# Substitutions in a nanobody against a Streptococcaceae acylphosphatase

Target acylphosphatase: MQKLKIIVSGRVQGVGFRFGCIQLAQQYGIYGRVWNNPDGTVGILAQAEDAVALQSFVTAVRKGPTPFAKVTYLEAIADNSELFSDFKIV

Starting nanobody (VHH): EVQLLESGGGEVQPGGSLRLSCAASGFSVGSSNMSWYRQAPGKQREWVSTILFFGEIFYAESVKGRFTISRDNAKNTLYLQMSSLRAEDTAVYYCAKAPRFIISDEGFSPIVDYWGQGTLVTVKP

This is the structural model for those sequences.
């Protein structure tokens, strides 16, 4: 299982970003969590058994999961969180 | 203790090829983001290439099509295959471990925590 913590900045809150991440997660088979941070960023925990699936998810998030979202900055680090069986907004 | 030891540097004619190796210890190359950097005399260290722990690869524009990053997880070793070498490729090349990375309008930037000691590549006139 590959695990990644992602922080994105830009026009990422109030634009359906987290809902778009759920749709991308369903498309690529990603487990995890997505949330808004008080500083205006969005946090994502993303887990996949397939490294190609995780790569595709990160690429799609960078492009913006909805038409009105704009990601200007993405930071990622390897993660050690517990395994998830779904992908939810928290 | 994390250690990175580069080898394979040397002198080469223009248009030639070299393969650099970076033997890692104290961590797993296959579970890490691994990068190559280089520093020419009188210049700042510049990023060359990164392979992410999940296999995605990035190159600096100046080396695309000429350099190939790869790894052998069983040998815990990172490689840089360099071909079509030019005088401007002369530099000390560094292996690096990068626990974080950033993607922005400015491109890809690894965030390095450990550096190797470097290996000198000289492209002769």
């Amino acid at each position: 299982m590959q695990k990644l913590k992602i922080i994105v900045s830009g026009r990422v809150q109030g634009v359906g970003f987290r809902f778009g991440c759920i749709q991308l997660a369903q498309q690529y088979g990603i487990y995890g969590r997505v949330w808004n941070n008080p500083d205006g960023t969005v946090g994502i925990l993303a887990q996949a058994e397939d490294a190609v699936a995780l790569q595709s998810f990160v690429t799609a998030v960078r492009k913006g999961p909805t038409p009105f979202a704009k990601v200007t900055y993405l930071e990622a680090i390897a993660d050690n969180s517990e395994l998830f069986s779904d992908f939810k907004i928290v | 203790e994390v250690q990175l030891l580069e080898s394979g540097g040397g002198e080469v004619q223009p248009g030639g090829s070299l393969r650099l190796s970076c033997a890692a210890s104290g961590f797993s190359v296959g579970s890490s983001n691994m990068s190559w950097y280089r520093q020419a005399p009188g210049k700042q260290r510049e990023w060359v290439s990164t392979i992410l722990f999940f296999g995605e690869i990035f190159y600096a524009e100046s080396v695309k099509g000429r350099f190939t990053i790869s790894r052998d997880n069983a040998k815990n070793t990172l490689y840089l295959q360099m071909s079509s070498l030019r005088a401007e490729d002369t530099a000390v090349y560094y292996c690096a471990k990068a626990p974080r990375f950033i993607i922005s309008d400015e491109g890809f930037s690894p965030i390095v925590d450990y550096w190797g000691q470097g290996t000198l590549v000289t492209v002769k006139p």

The site spans target strands carrying Q2 to L4 and T72 to A78, and a helical face from A51 to R62. The binder's CDR2 loop sits between helix and strands, while CDR3 forms backbone hydrogen bonds with target L74 and A76. Numbering is sequential along each chain, without an antibody scheme.

All structures and binding effects here are computed predictions rather than measurements. Each design modifies the current lead, initially the starting nanobody.

## I103L

In CDR3, I103 rests against target R62 and L74, with a backbone hydrogen bond to the latter. With I103L, binding is expected to stay level with the current lead, which is retained.

Leucine keeps the L74 interactions. Target R62 loses its salt bridge to binder E56 but engages binder S104 and D105, an exchange that may roughly balance.

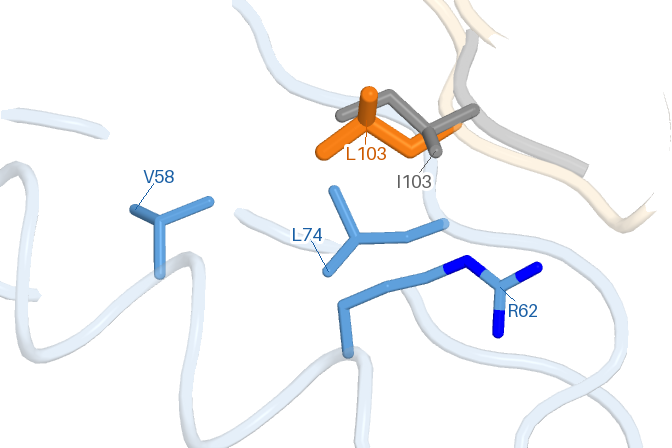
I103L near target V58, R62 and L74, with the old side chain gray, the new one orange and target residues blue. Only one of the repeated predictions is pictured each time, with dashes for its possible hydrogen bonds; only those that persist from model to model count as bonds in the text.

## F53W and G55Q

In CDR2, F53 contacts target Q2, L4 and A78, while binder G55 grazes target Q55. The double variant is predicted to perform far worse than the current lead.

It cannot be placed reliably on the target. Tryptophan may be too bulky, or the loop may need glycine's flexibility.

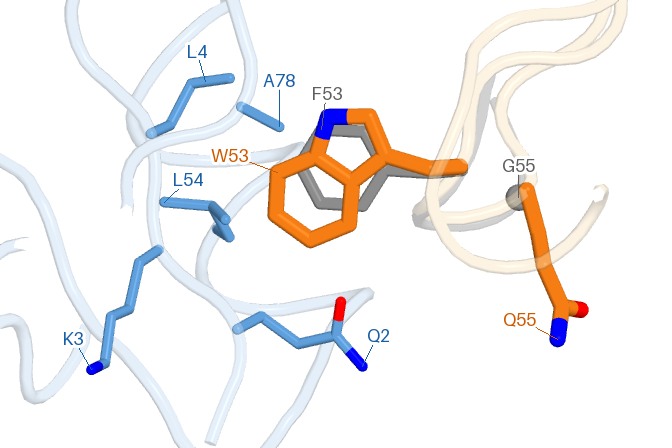
F53W and G55Q beside target Q2, K3, L4, L54 and A78.

## P99V

P99 in CDR3 lightly touches target A76, I77 and A78. P99V seems to enhance predicted affinity and is carried forward.

Valine only brushes I77 and A78, and binder F54 loses contact with target L54, so the contacts do not explain the gain. Perhaps valine better suits an extended CDR3 backbone.

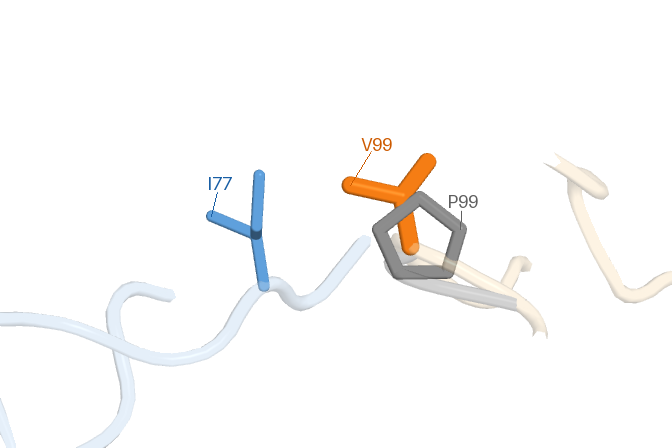
P99V beside target I77.

## I103Y and S104G

Binder I103 meets target R62 and the L74 backbone, and S104 lies against target Y73. With both substitutions, binding is expected to fall far below that of the current lead.

No dependable complex emerges. Tyrosine could crowd the space between helix and strand, while glycine could loosen the loop.

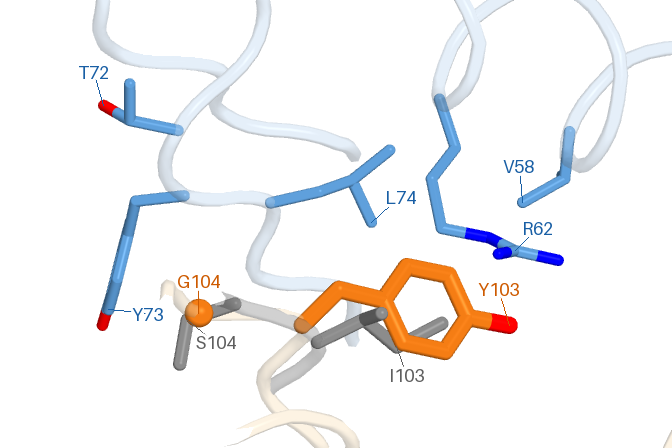
I103Y and S104G among target V58, R62, T72, Y73 and L74.

## I102N

I102 in CDR3 lies across target Y73 and E75. The I102N variant is modelled as performing far worse than the current lead.

Its position on the target is uncertain. Polar asparagine probably cannot replace isoleucine's nonpolar packing against the tyrosine ring and the glutamate's carbon chain.

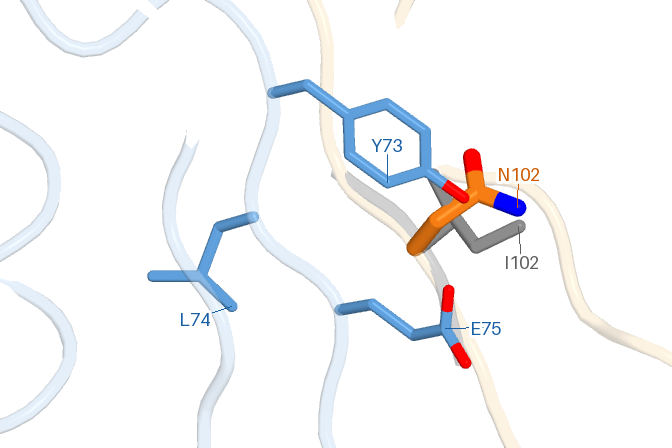
I102N next to target Y73, L74 and E75.

## I103L and D105R

Binder I103 contacts target R62 and L74, whereas D105 just reaches target T72. Together, the substitutions seem to diminish predicted affinity sharply.

The bound arrangement is unresolved. Since I103L alone is tolerated in the starting nanobody, suspicion falls on D105R, which would put positive charge near target R62.

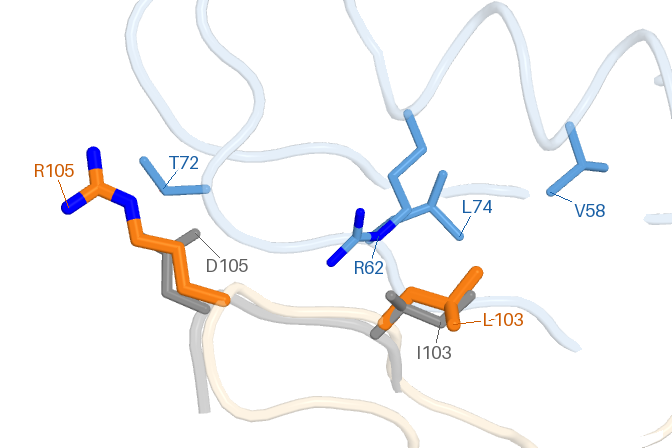
I103L and D105R near target V58, R62, T72 and L74.

## F53V and F58L

In CDR2, F53 now nestles against target Q2, L4 and L54, and F58 skims target R62. Once both are replaced, binding is expected to decrease relative to the current lead.

Binder V53 only grazes Q2 and L4, and binder L58 makes no lasting contact. Valine likely underfills the ring's space, although F58L may share responsibility.

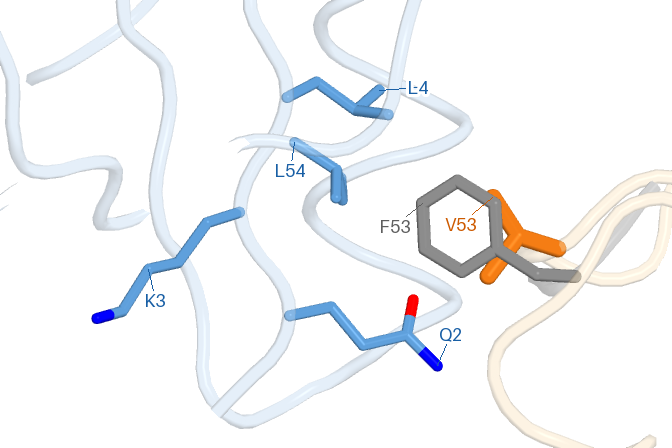
F53V beside target Q2, K3, L4 and L54.

## F101I

F101 in CDR3 rests on target A76 and pairs with its backbone. In the prediction, F101I performs far worse than the current lead.

No trustworthy placement is found. Isoleucine is also hydrophobic, so the ring's reach or flat shape probably matters.

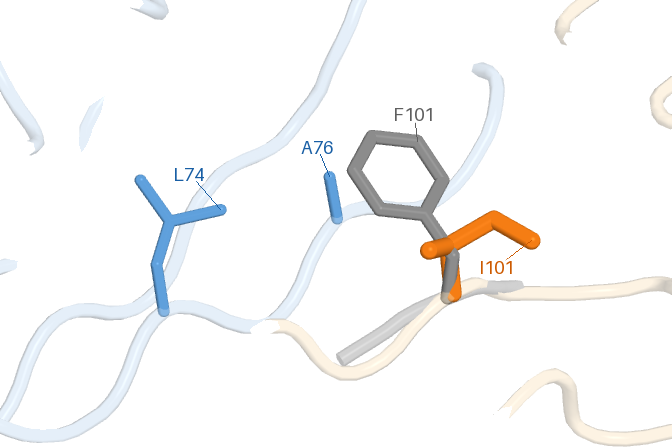
F101I laid onto the earlier design's pose, near target L74 and A76.

## I103L and D105N

Binder I103 touches target R62 and L74, with D105 at the fringe of target T72. This pair seems to diminish computed affinity greatly.

Leucine keeps the L74 backbone bond, and binder F53 and F54 gain packing. Target R62 bonds to the binder's S104 backbone and loses its E56 salt bridge. With I103L alone, D105 supplies a replacement bridge; neutral asparagine cannot, which may explain the difference.

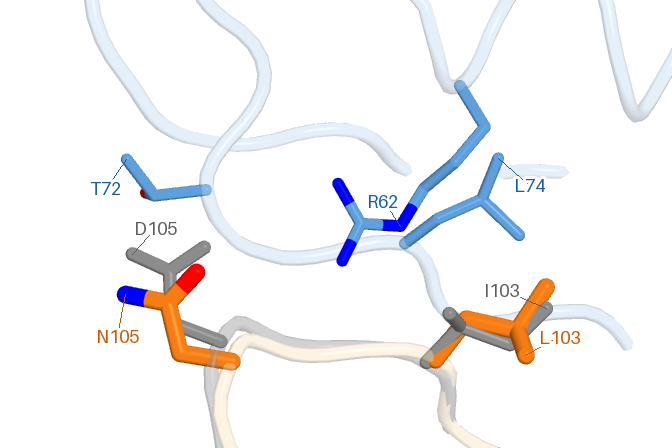
I103L and D105N beside target R62, T72 and L74.

## F54L and R100H

Binder F54 contacts target A51 and Q55, while R100 lies along target E75 and I77 and forms a salt bridge with E75. With these substitutions, binding is expected to drop steeply from the current lead.

The variant has no reliable docked position. Shorter, mostly neutral histidine would probably forfeit the bridge, and leucine offers the helix less surface.

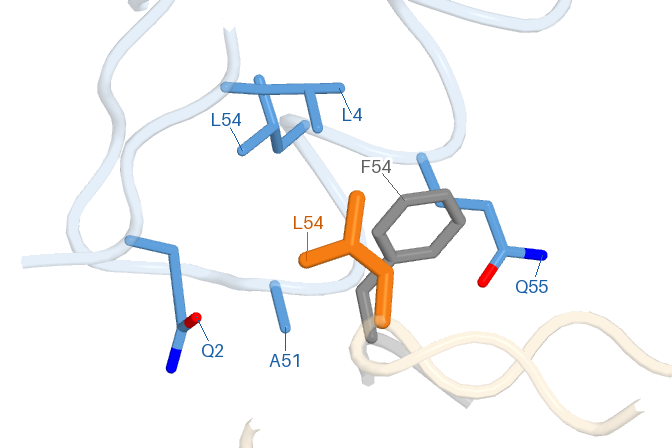
F54L among target Q2, L4, A51, L54 and Q55.

## E56D and I102M

Binder E56 touches target Q55 and forms a salt bridge with R62; binder I102 covers target Y73 and E75. The variant is predicted to perform much worse than the current lead.

Its contacts cannot be assigned with confidence. Aspartate shortens the acid's reach and methionine lacks isoleucine's strand-favoring branch, so either could be responsible.

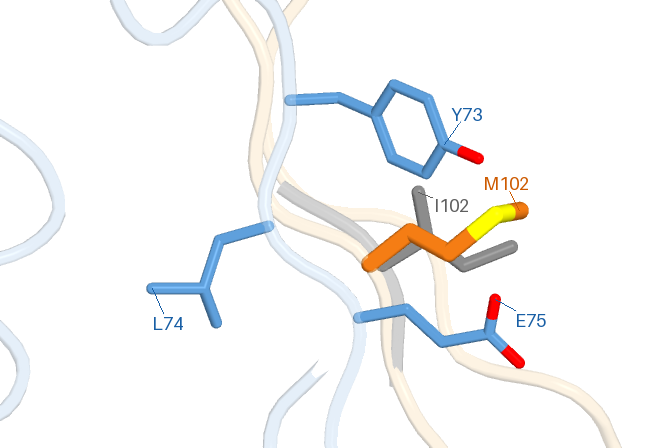
I102M next to target Y73, L74 and E75.

## I103V and D105N

Binder I103 leans on target R62 and bonds to the L74 backbone, while D105 brushes target T72. The substitutions seem to diminish modelled affinity severely.

Valine retains the backbone bond but loses the R62 packing, and asparagine still skims T72. Shorter reach or lost charge could account for the decline.

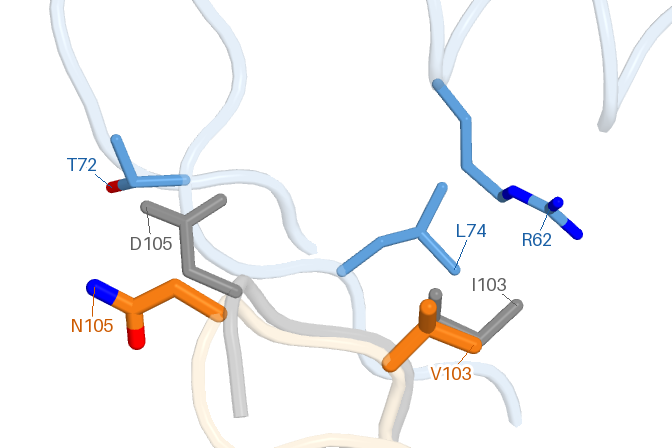
I103V and D105N near target R62, T72 and L74.

## E56V and S109R

Binder E56 contacts target Q55 and pairs with R62, whereas S109 in CDR3 has no persistent target contact. Binding is expected to increase over the current lead, and both substitutions are carried forward alongside P99V.

Valine keeps the Q55 contact without the salt bridge. Binder F53 exchanges target Q2 and L54 for A78, while F54 exchanges target Q55 for Q2 and L54. A nonpolar residue at 56 may let CDR2 settle better, though R109 could help without steadily touching the target.

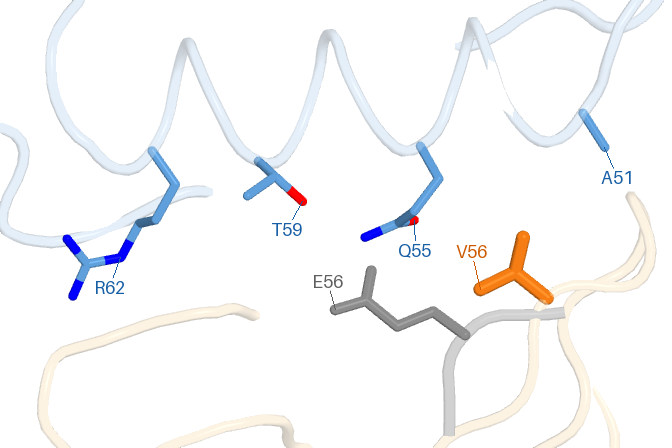
E56V beside target A51, Q55, T59 and R62.

## F53Y and F58P

Binder F53 sits against target L4 and A78, and F58 grazes target Q55. The variant is computed to perform far worse than the current lead.

Tyrosine keeps that packing and adds a hydrogen bond to the target K3 backbone, but binder F101 loses target L4. Proline, which makes no stable contact, may distort the binder's backbone, so tyrosine's own effect is unknown.

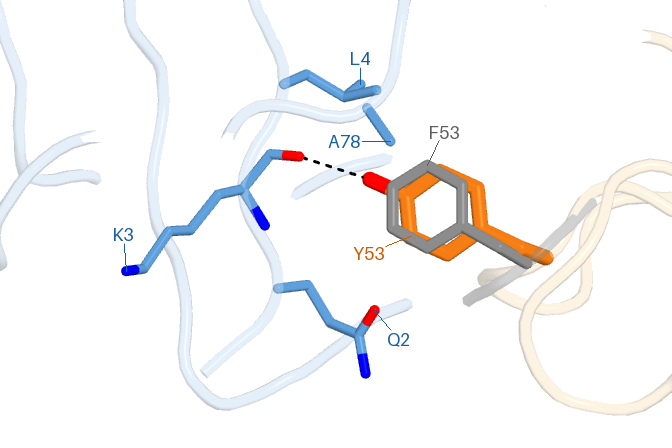
F53Y near target Q2, K3, L4 and A78.

## F54I and F101M

Binder F54 contacts target Q2, L4, A51 and L54, while F101 meets target L4 and A76. Replacing both rings seems to diminish predicted affinity drastically.

No convincing bound structure results. Aliphatic side chains may fill the patch around L4 poorly, although their effects cannot be separated here.

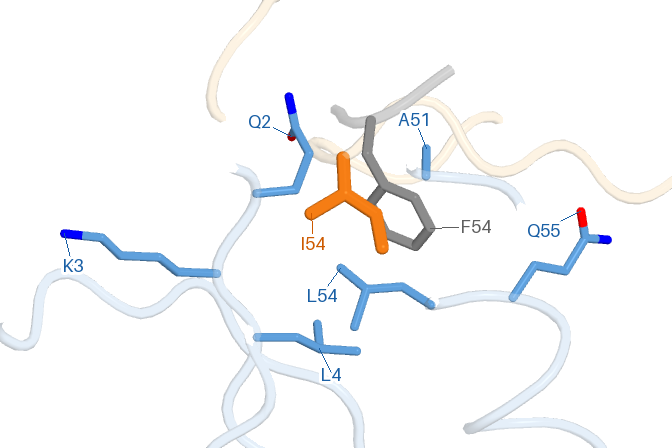
F54I among target Q2, K3, L4, A51, L54 and Q55.

## S104R

The backbone of binder S104 hydrogen-bonds to target R62. With S104R, binding is expected to decrease greatly relative to the current lead.

The complex is too uncertain to inspect. A long, positive side chain may crowd this spot or repel R62.

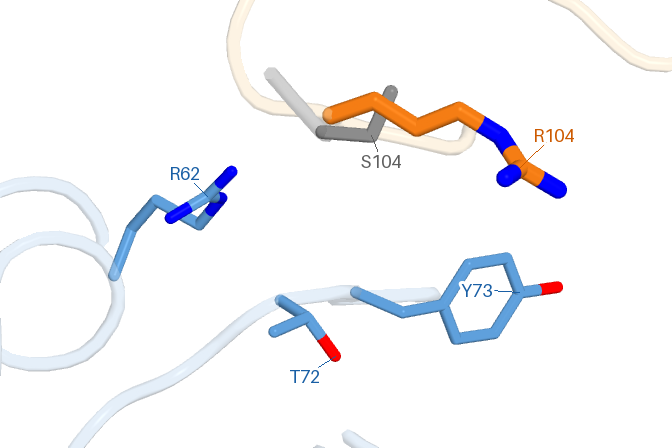
S104R beside target R62, T72 and Y73.

## N33D and V56M

N33 in CDR1 has no consistent target contact, and V56 in CDR2 touches target Q55. The variant is predicted to perform far better than the current lead and replaces it.

Methionine reaches both Q55 and V58 on the target helix. Binder F54 also gains packing against both, plus a backbone hydrogen bond to Q55. Fuller coverage of the helix is a plausible cause, but D33, still without steady contact, may contribute indirectly.

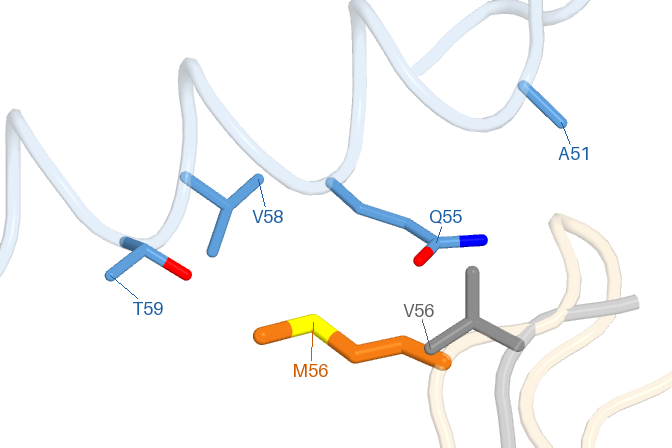
V56M next to target A51, Q55, V58 and T59.

## F54S

Binder F54 now touches target Q2, L4, L54, Q55 and V58. F54S seems to diminish computed affinity sharply.

Serine contacts only target A51 and Q55. Binder F53 shifts from target A78 toward the helix, and F101 loses target L4. Although binder I103 gains a backbone hydrogen bond to target R62, this apparently cannot offset the missing ring.

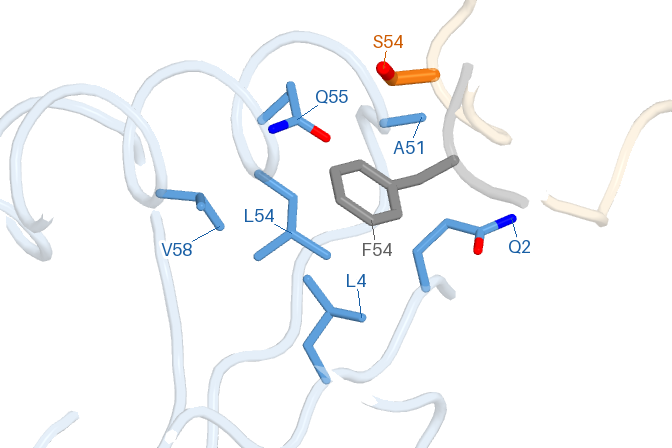
F54S among target Q2, L4, A51, L54, Q55 and V58.

## What this target wants from a binder

The best design combines N33D, E56M (by way of valine), P99V and S109R. It is predicted to bind far better than the starting nanobody, with a confidently modelled interface.

Final nanobody: EVQLLESGGGEVQPGGSLRLSCAASGFSVGSSDMSWYRQAPGKQREWVSTILFFGMIFYAESVKGRFTISRDNAKNTLYLQMSSLRAEDTAVYYCAKAVRFIISDEGFRPIVDYWGQGTLVTVKP

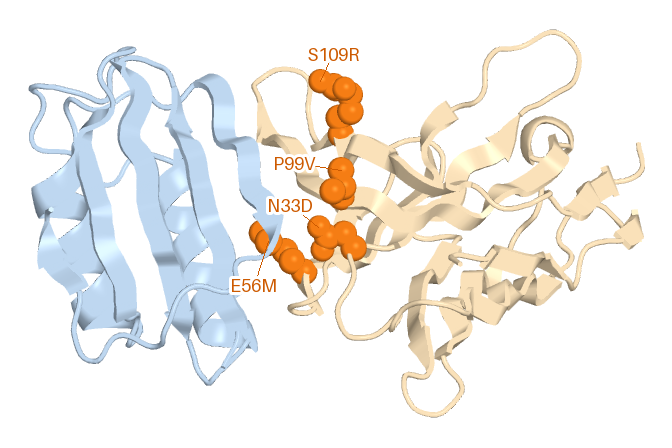
The final complex, with the target pale blue, the binder pale orange and side chains that differ from the start as orange spheres.

The predictions favor phenylalanines at binder positions 53, 54 and 101, clustered around target L4. Beside them, a long nonpolar side chain at 56 suits target Q55 and V58, and a salt bridge from that position appears dispensable. Valine is favored over proline at 99, while the separate contributions of M56, D33 and R109 remain unresolved.

In CDR3, the favored arrangement keeps the backbone bonds from F101 and I103 to target A76 and L74, positive R100 against target E75, and hydrophobic I102 over target Y73. Around target R62, it has isoleucine at 103 (leucine is tolerated in the starting nanobody), small serine at 104 and acidic D105, which forms a salt bridge with R62 in the final model.

The predictions argue against shrinking the aromatic residues, making 102 polar or placing arginine near target R62. On evidence from paired substitutions only, they also discourage removing the charge at 100 or 105, enlarging 53 or 103, and putting proline at 58.